Q: What chemical problem does the site on UPF0235 protein BJ993_003877, from Nocardioidaceae, pose for a binder?

A: It mixes tryptophans and leucines, which favor burial away from water, with loops bearing acids and arginines, which need water or polar partners. A binder has to accommodate both. Every structure and outcome discussed here is a computational prediction rather than a measurement.

Q: The binder is a nanobody, numbered sequentially along its chain.

The target is: MEIEPDQPWWRPEQGSTTTWLLSVRVQPGASRTGVAGPTGPEGAELKVRLASPPVDGRANEELVRWLARELGVPRSAVTLVRGQTSRSKQLRIDTTNRRS

The starting binder is: QVQLVESGGGLVQAGGSLRLSCAASRRTGSFAVMAWFRQAPGKEREFVAKIIIPFGVATYGDSVKGRFTISRDNAEYLVYLQMDSLKPEDTAVYYCAAGRNLRNTGIAESYDYWGQGTQVTVSS

This is the structural model for those sequences.
Amino acid sequence: MEIEPDQPWWRPEQGSTTTWLLSVRVQPGASRTGVAGPTGPEGAELKVRLASPPVDGRANEELVRWLARELGVPRSAVTLVRGQTSRSKQLRIDTTNRRS
Amino acid sequence: QVQLVESGGGLVQAGGSLRLSCAASRRTGSFAVMAWFRQAPGKEREFVAKIIIPFGVATYGDSVKGRFTISRDNAEYLVYLQMDSLKPEDTAVYYCAAGRNLRNTGIAESYDYWGQGTQVTVSS
């Protein structure tokens, strides 16, 4: 029997002790970037409001910058792996150098 | 070397409130999850609440939803459980726990570190 993660939006990457996968649904055009909580069926995505214009590329830049700050990791540790042009995005996060 | 120490337990009347604290010897950002469990006499430990770190997302057991709130302090060495509208069935020893993974976090066996527990008694 395979053990399922409790948090489908935030889970360890298979085969790694330091890499995490994050599934988000972004909402650009907010006054401040922040977490709005789990959203969608079974809470599959973490809703994140972004303080960015709803234009190509800027939302992604703000998301990566904010995540690096929130997680205490370098920007290079945060990789957008799916959803470059979609509000539904998946990111890979390397926590090797996360500040304690 | 991780130490978790609970405080704030006691005797309270039904309908009352209590705030539990869990002091961690490391910043809570060192963990993937922190949680409260409780155990009444003759029963298995029961999941009460958890907070997913770093994002601060809280999840609650069905029996406490709407009455209990888990949070952490700005210095990130403390986790709290605010317990409102207490009922006699909330009587238990409450344990703080911390874990490094997010699998099966409703199960006590998934947690790496535990406090000694603090007694909460709710009288009718």

Each variant is compared with the parent, the best design so far. What comes of the binder replacements R100T and L102F, in CDR3?

A: Predicted binding is much stronger, and this becomes the parent. The starting binder has no reliable placement on the target, whereas now F102 rests against the target's W10 and W20, and T100 grazes its R98. A phenyl ring plausibly suits those tryptophans, and removing an arginine may ease repulsion from R98, but the two effects cannot be separated.

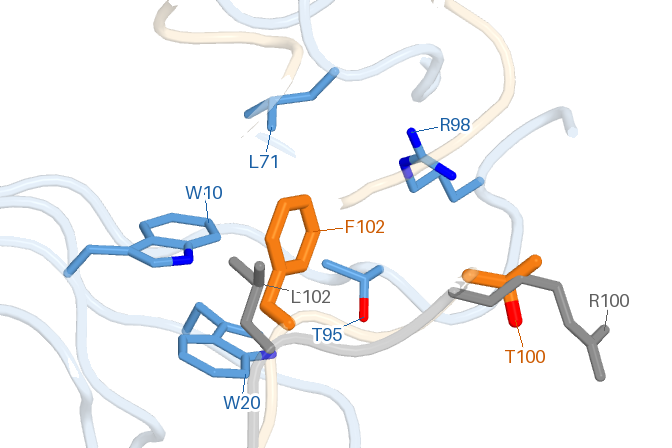
L102F and R100T near target W10, W20 and R98, with the old binder superposed on the new pose, old side chains gray, new ones orange and target residues blue. These views use one predicted model apiece and draw its polar contacts as dashes; the text counts only contacts that most of the models share.

Q: What about S30N in CDR1 with T59P in CDR2?

A: The variant ranks lower. N30 keeps the backbone hydrogen bond to target R98 but loses serine's contact with target S100. Proline, lacking threonine's hydroxyl, gives up a hydrogen bond to target Q7 and only brushes it. Either loss could matter.

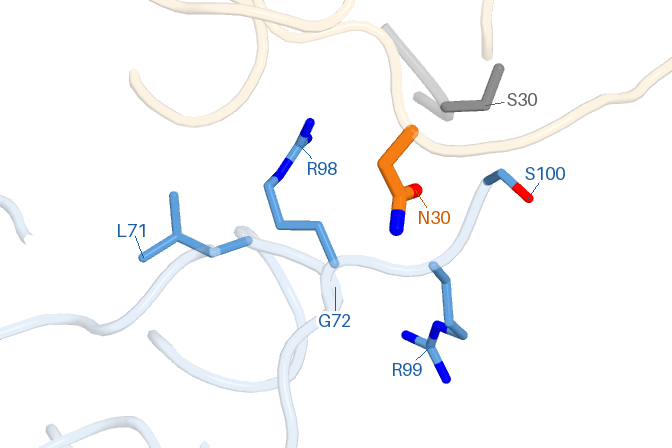
S30N beside target R98, R99 and S100.

Q: And T28I, I52M and I107S, one in each CDR?

A: Computed binding goes up, and all three are carried forward. I52 touches only the target's W9, while the longer, flexible M52 reaches W10 too. The binder's F55 also gains contact with W66 and L67 on a target helix. Neither I28 nor S107 engages the target consistently, so better nonpolar packing by CDR2 is a likely explanation, though no replacement is tested alone.

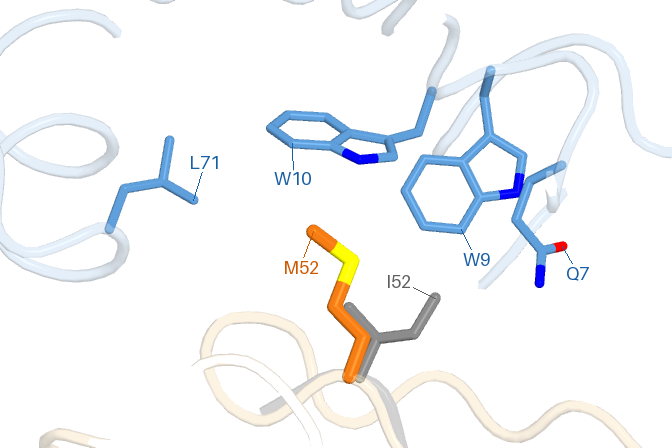
I52M with target Q7, W9 and W10.

Q: How does F102W fare alongside T105Y?

A: The pair is predicted to be very harmful. W102 keeps phenylalanine's target partners, W10, W20, T95 and R98, and adds L71. Y105 reaches target I3, where threonine has no lasting contact. Meanwhile the binder's F55 loses target L22, so the added bulk may disturb the fit nearby.

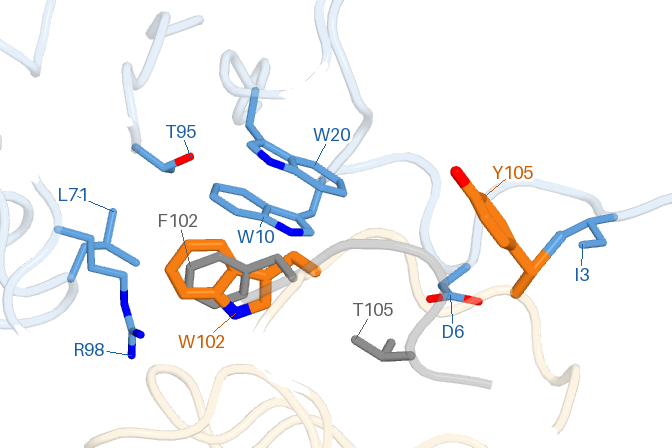
F102W and T105Y among target I3, W10, W20 and L71.

Q: What happens with R26S, F31E and P54R?

A: Predicted binding is far weaker, and the binder has no dependable placement. In the parent, R26 skims target S100, F31 makes a backbone hydrogen bond to target R98, and P54 lies against target L71. Putting charges at two nonpolar positions could be costly, particularly beside that leucine.

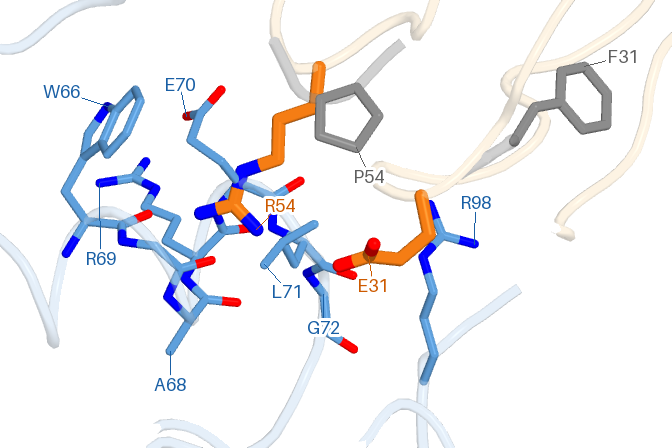
P54R and F31E, overlaid on the parent's pose, near target E70, L71 and R98.

Q: Suppose CDR3 takes F102Y, R103L and S107I.

A: That variant ranks much lower. Y102 stays against the target's W10 and W20 and hydrogen-bonds to R98, but loses T95. L103 keeps arginine's contact with target W20 and adds I3, while position 107 remains unengaged. The binder's G29 even gains a backbone hydrogen bond to R98. These contacts do not readily explain so large a drop.

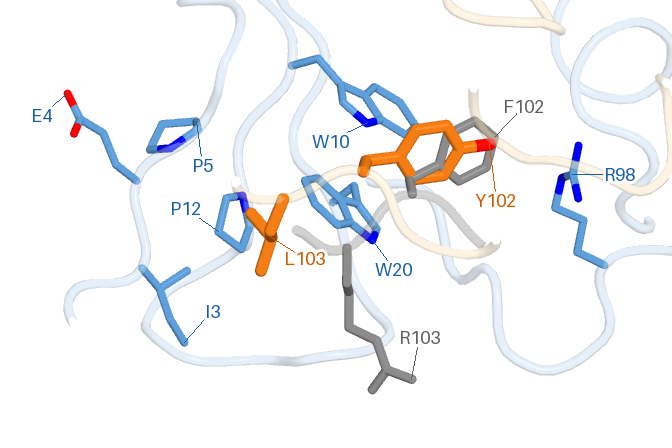
F102Y and R103L with target I3, W10, W20 and R98.

Q: What is the effect of F31Y with F102L?

A: Computed binding falls sharply, and the model cannot place the binder with confidence. Tyrosine adds a hydroxyl to a residue whose bond to target R98 comes from the backbone. Leucine removes the ring lying against target W10 and W20. Since T100 is still present, this hints that the earlier gain needs F102, though F31Y clouds the comparison.

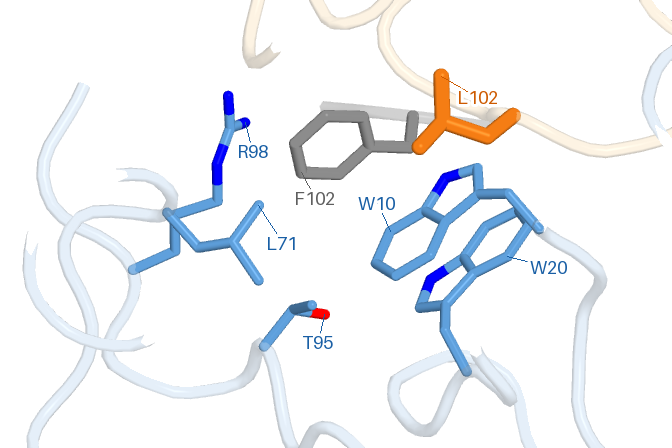
F102L beside target W10, W20, T95 and R98.

Q: And A32G together with F55Y?

A: They are predicted to be severely damaging, leaving no trustworthy pose. In the parent, A32 just grazes target R98, but F55 nestles among the target's W9, W10, L22, V35, L46, W66, L67 and L71. Such a hydrophobic pocket probably offers a tyrosine hydroxyl little room or polar company. Glycine may also loosen CDR1.

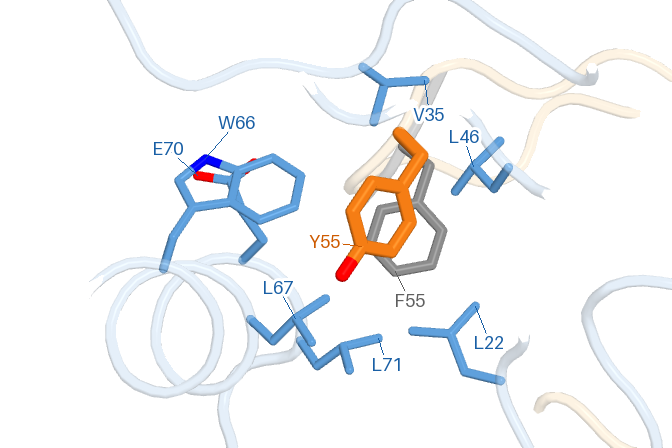
F55Y, overlaid on the parent's pose, among target L22, V35, L46, W66 and L67.

Q: What do G56S and G106R do?

A: They are predicted to be helpful, and this variant becomes the parent. Neither glycine holds a steady contact with the target, nor does S56. R106, however, lies against target D6 and forms a salt bridge with it. That charge pairing is the likeliest source of the gain, which comes although the binder's F55 loses touch with target W10.

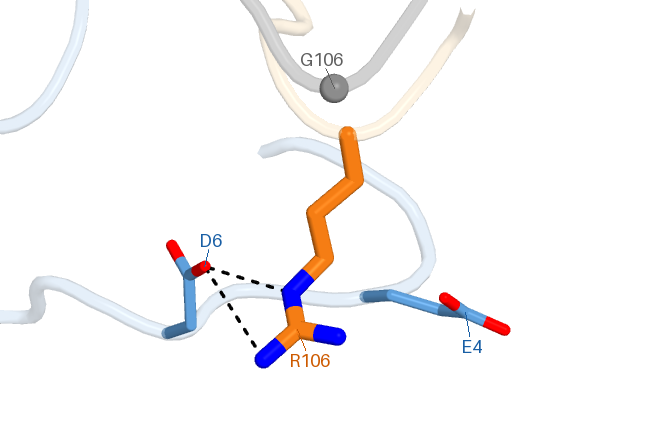
G106R near target E4 and D6.

Q: How about F31E with T59H?

A: Predicted binding is much weaker. E31 preserves the backbone hydrogen bond to target R98, and H59 keeps threonine's contact with target D6 while adding a hydrogen bond to Q7. The binder's F102 loses target T95, a small change for such a drop. Perhaps the ring of F31 supports the loops in a way glutamate cannot.

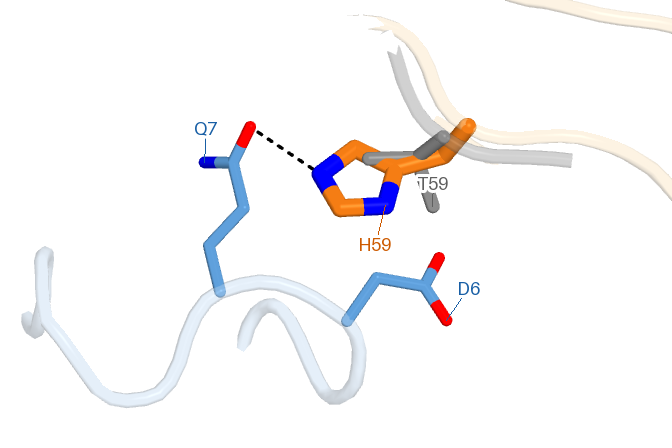
T59H beside target D6 and Q7.

Q: What follows from K50N and P54W in CDR2?

A: The variant ranks far lower and has no well-defined pose. The parent's K50 forms a salt bridge with target D6 and a hydrogen bond with Q7, and the shorter, neutral asparagine cannot supply that charge. Tryptophan at 54 may also crowd target L71 or reshape a loop that proline restrains.

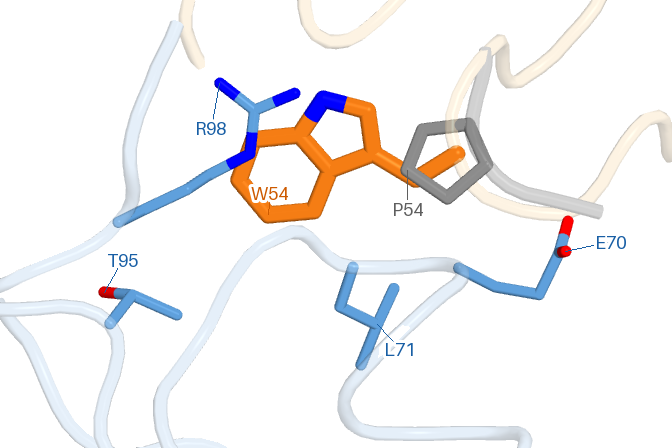
P54W near target E70, L71 and R98.

Q: What if the replacements are P54I, F55M and F102V?

A: Computed binding drops steeply, with no reliable arrangement of the complex. The parent's P54 contact with target L71, F55 pocket contacts and F102 contacts with target W10 and W20 are all altered at once. Every new side chain is nonpolar, which suggests that shape matters as well as hydrophobicity.

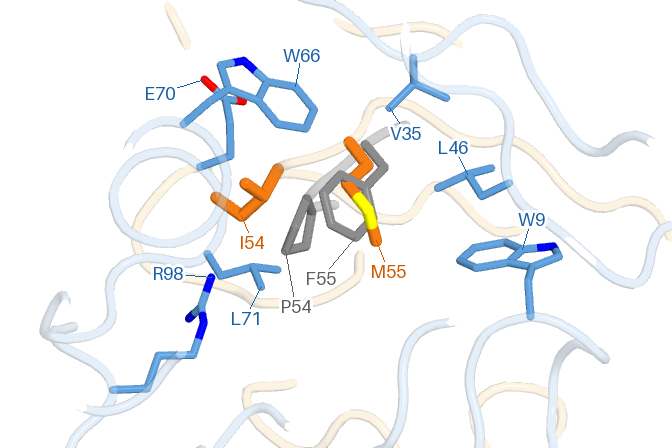
F55M and P54I with target W9, V35, W66 and L71.

Q: And P54F, V57S and R103K?

A: Together they are predicted to be harmful. F54 extends beyond target L71 to V35, W66, L67 and E70, but F55 loses V35, W66 and L67, as if the rings compete for one pocket. S57 keeps target W9 and trades valine's P38 contact for a hydrogen bond to Q7. K103 loses arginine's hydrogen bond to the target's S16 backbone and only brushes T17 and W20. New contacts from the binder's M52, F55 and T59 apparently do not compensate.

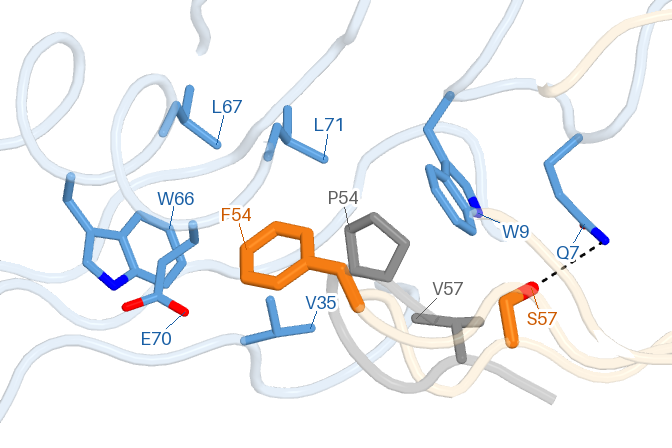
P54F and V57S among target Q7, W9, V35, W66 and L67.

Q: How does F55Y combine with F102L?

A: The variant ranks much lower, and its placement is uncertain. It brings a hydroxyl to the ring that fills the pocket by target V35, L46 and W66, and removes the ring beside target W10 and W20. Each replacement also accompanies a lost pose earlier, so either might suffice.

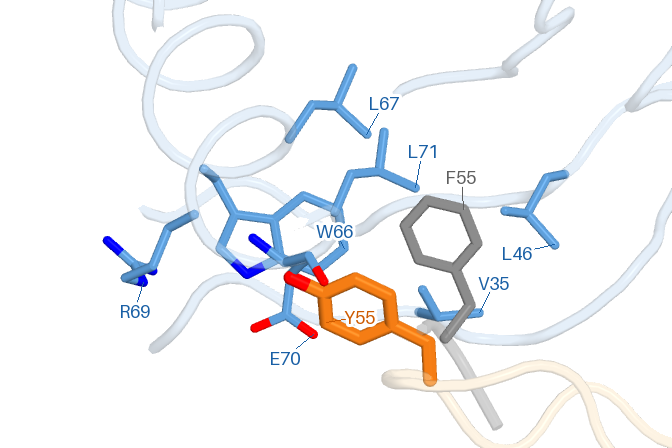
F55Y, overlaid on the parent's pose, near target V35, L46, W66 and L67.

Q: What about P54G, F55L and F102N?

A: This set is predicted to be highly damaging, and no convincing pose emerges. Glycine removes the proline ring next to target L71, leucine offers the pocket less surface than F55, and asparagine presents a polar amide to target W10 and W20. All three could reduce nonpolar burial.

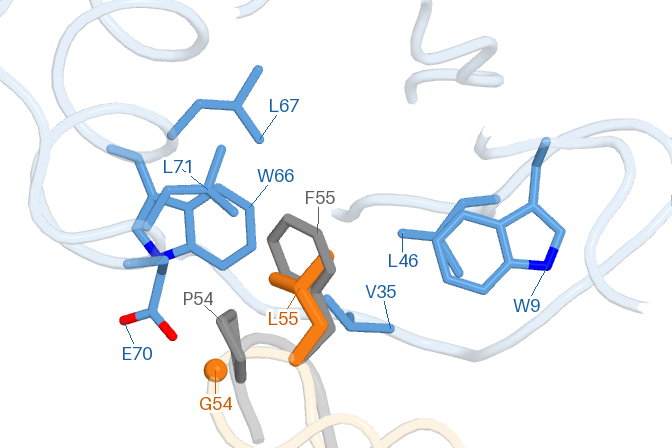
F55L and P54G, overlaid on the parent's pose, with target W9, V35, W66 and L71.

Q: What is predicted for S30Q, N101M and F102I?

A: Computed binding goes down a long way, and the binder finds no settled position. In the parent, S30 touches target S100 and N101 only skims target W20, while F102 has much broader contact. Exchanging its flat ring for branched isoleucine is the natural suspect, though the other replacements may contribute.

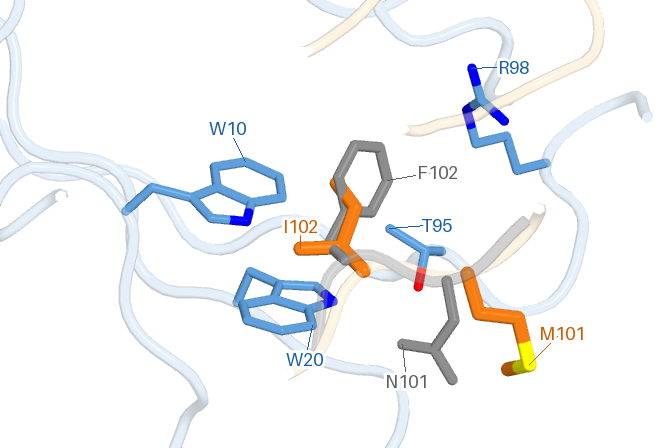
F102I and N101M, overlaid on the parent's pose, beside target W10, W20 and R98.

Q: And F102W with R106G?

A: Predicted binding is far weaker. G106 gives up the salt bridge and scarcely meets target D6, and the binder's T59 shifts from D6 to a hydrogen bond with Q7. W102 keeps target W10, W20 and R98 but exchanges T95 for L71. The drop exceeds the gain seen when R106 arrives, suggesting that tryptophan carries a cost of its own.

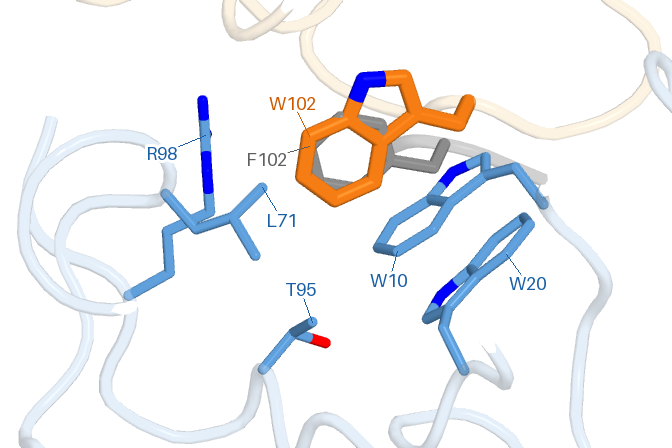
F102W among target W10, W20, L71, T95 and R98.

Q: What do T59V and R103K bring?

A: They are predicted to be very harmful. V59 keeps target D6 and adds Q7. K103 leaves arginine's partners, the target's S16 backbone and W20, for a salt bridge with E2. The binder's K50 switches its salt bridge from target D6 to E4, and R106 no longer lies snugly against D6. The new charge pairs seem a poor substitute for the parent's arrangement.

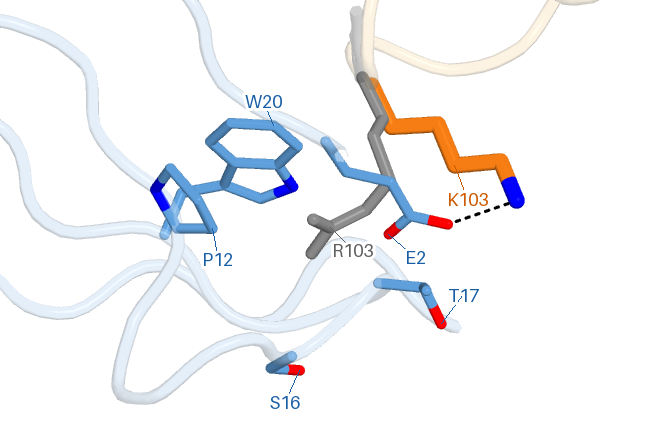
R103K with target E2, S16, T17 and W20.

Q: How do F55Q and N104Y fare?

A: The variant ranks far lower, without a credible pose. N104 makes only glancing contact with target E2 in the parent, so there is little to lose there, although tyrosine adds bulk. More probably, glutamine's polar amide is ill suited to the hydrophobic pocket that F55 fills.

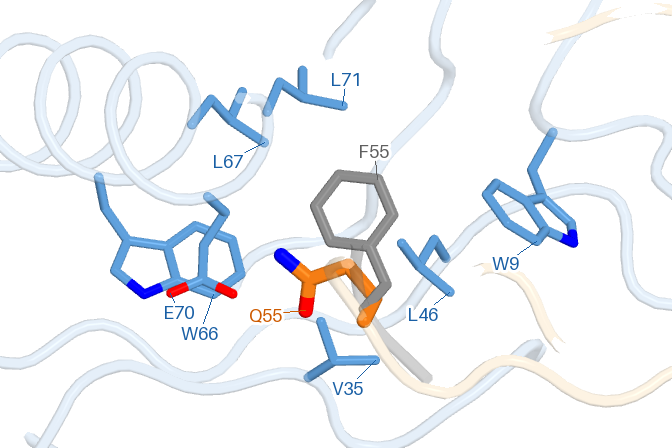
F55Q, overlaid on the parent's pose, among target W9, V35, L46, W66 and L67.

Q: Which design is best overall?

A: The one reached with G56S and G106R, which also carries T28I, I52M, R100T, L102F and I107S. It ranks far above the starting binder, and its interface is confidently predicted.

Its sequence is: QVQLVESGGGLVQAGGSLRLSCAASRRIGSFAVMAWFRQAPGKEREFVAKIMIPFSVATYGDSVKGRFTISRDNAEYLVYLQMDSLKPEDTAVYYCAAGTNFRNTRSAESYDYWGQGTQVTVSS

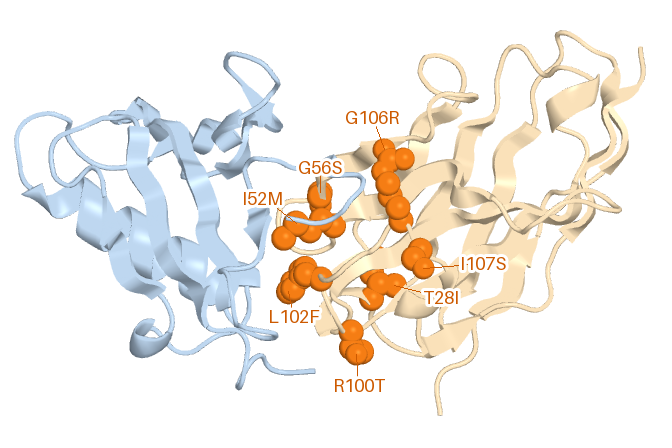
The whole final complex, with the target pale blue, the binder pale orange and side chains differing from the start as orange spheres.

Q: What does this target want from a binder?

A: The predictions favor two phenylalanines: F55 in the pocket formed by target W9, V35, L46, W66, L67 and L71, and F102 against target W10, W20, T95 and R98. Around them, they favor modestly sized nonpolar side chains, with M52 on the target's W9 and W10, P54 on L71, and V57 on W9 and P38.

At the polar edge, they favor positive K50 and R106 paired with target D6, with T59 alongside, and arginine at 103 to reach the target's S16 backbone and W20. In CDR1, they favor a small S30 against target S100 and keeping F31, whose backbone bonds to target R98.

Because the replacements come in groups, individual preferences remain inferences. Still, the predictions argue against swapping either central phenylalanine for a larger, aliphatic or more polar side chain, replacing P54, putting lysine at 103, or adding contacts at the expense of those around F55 and target D6.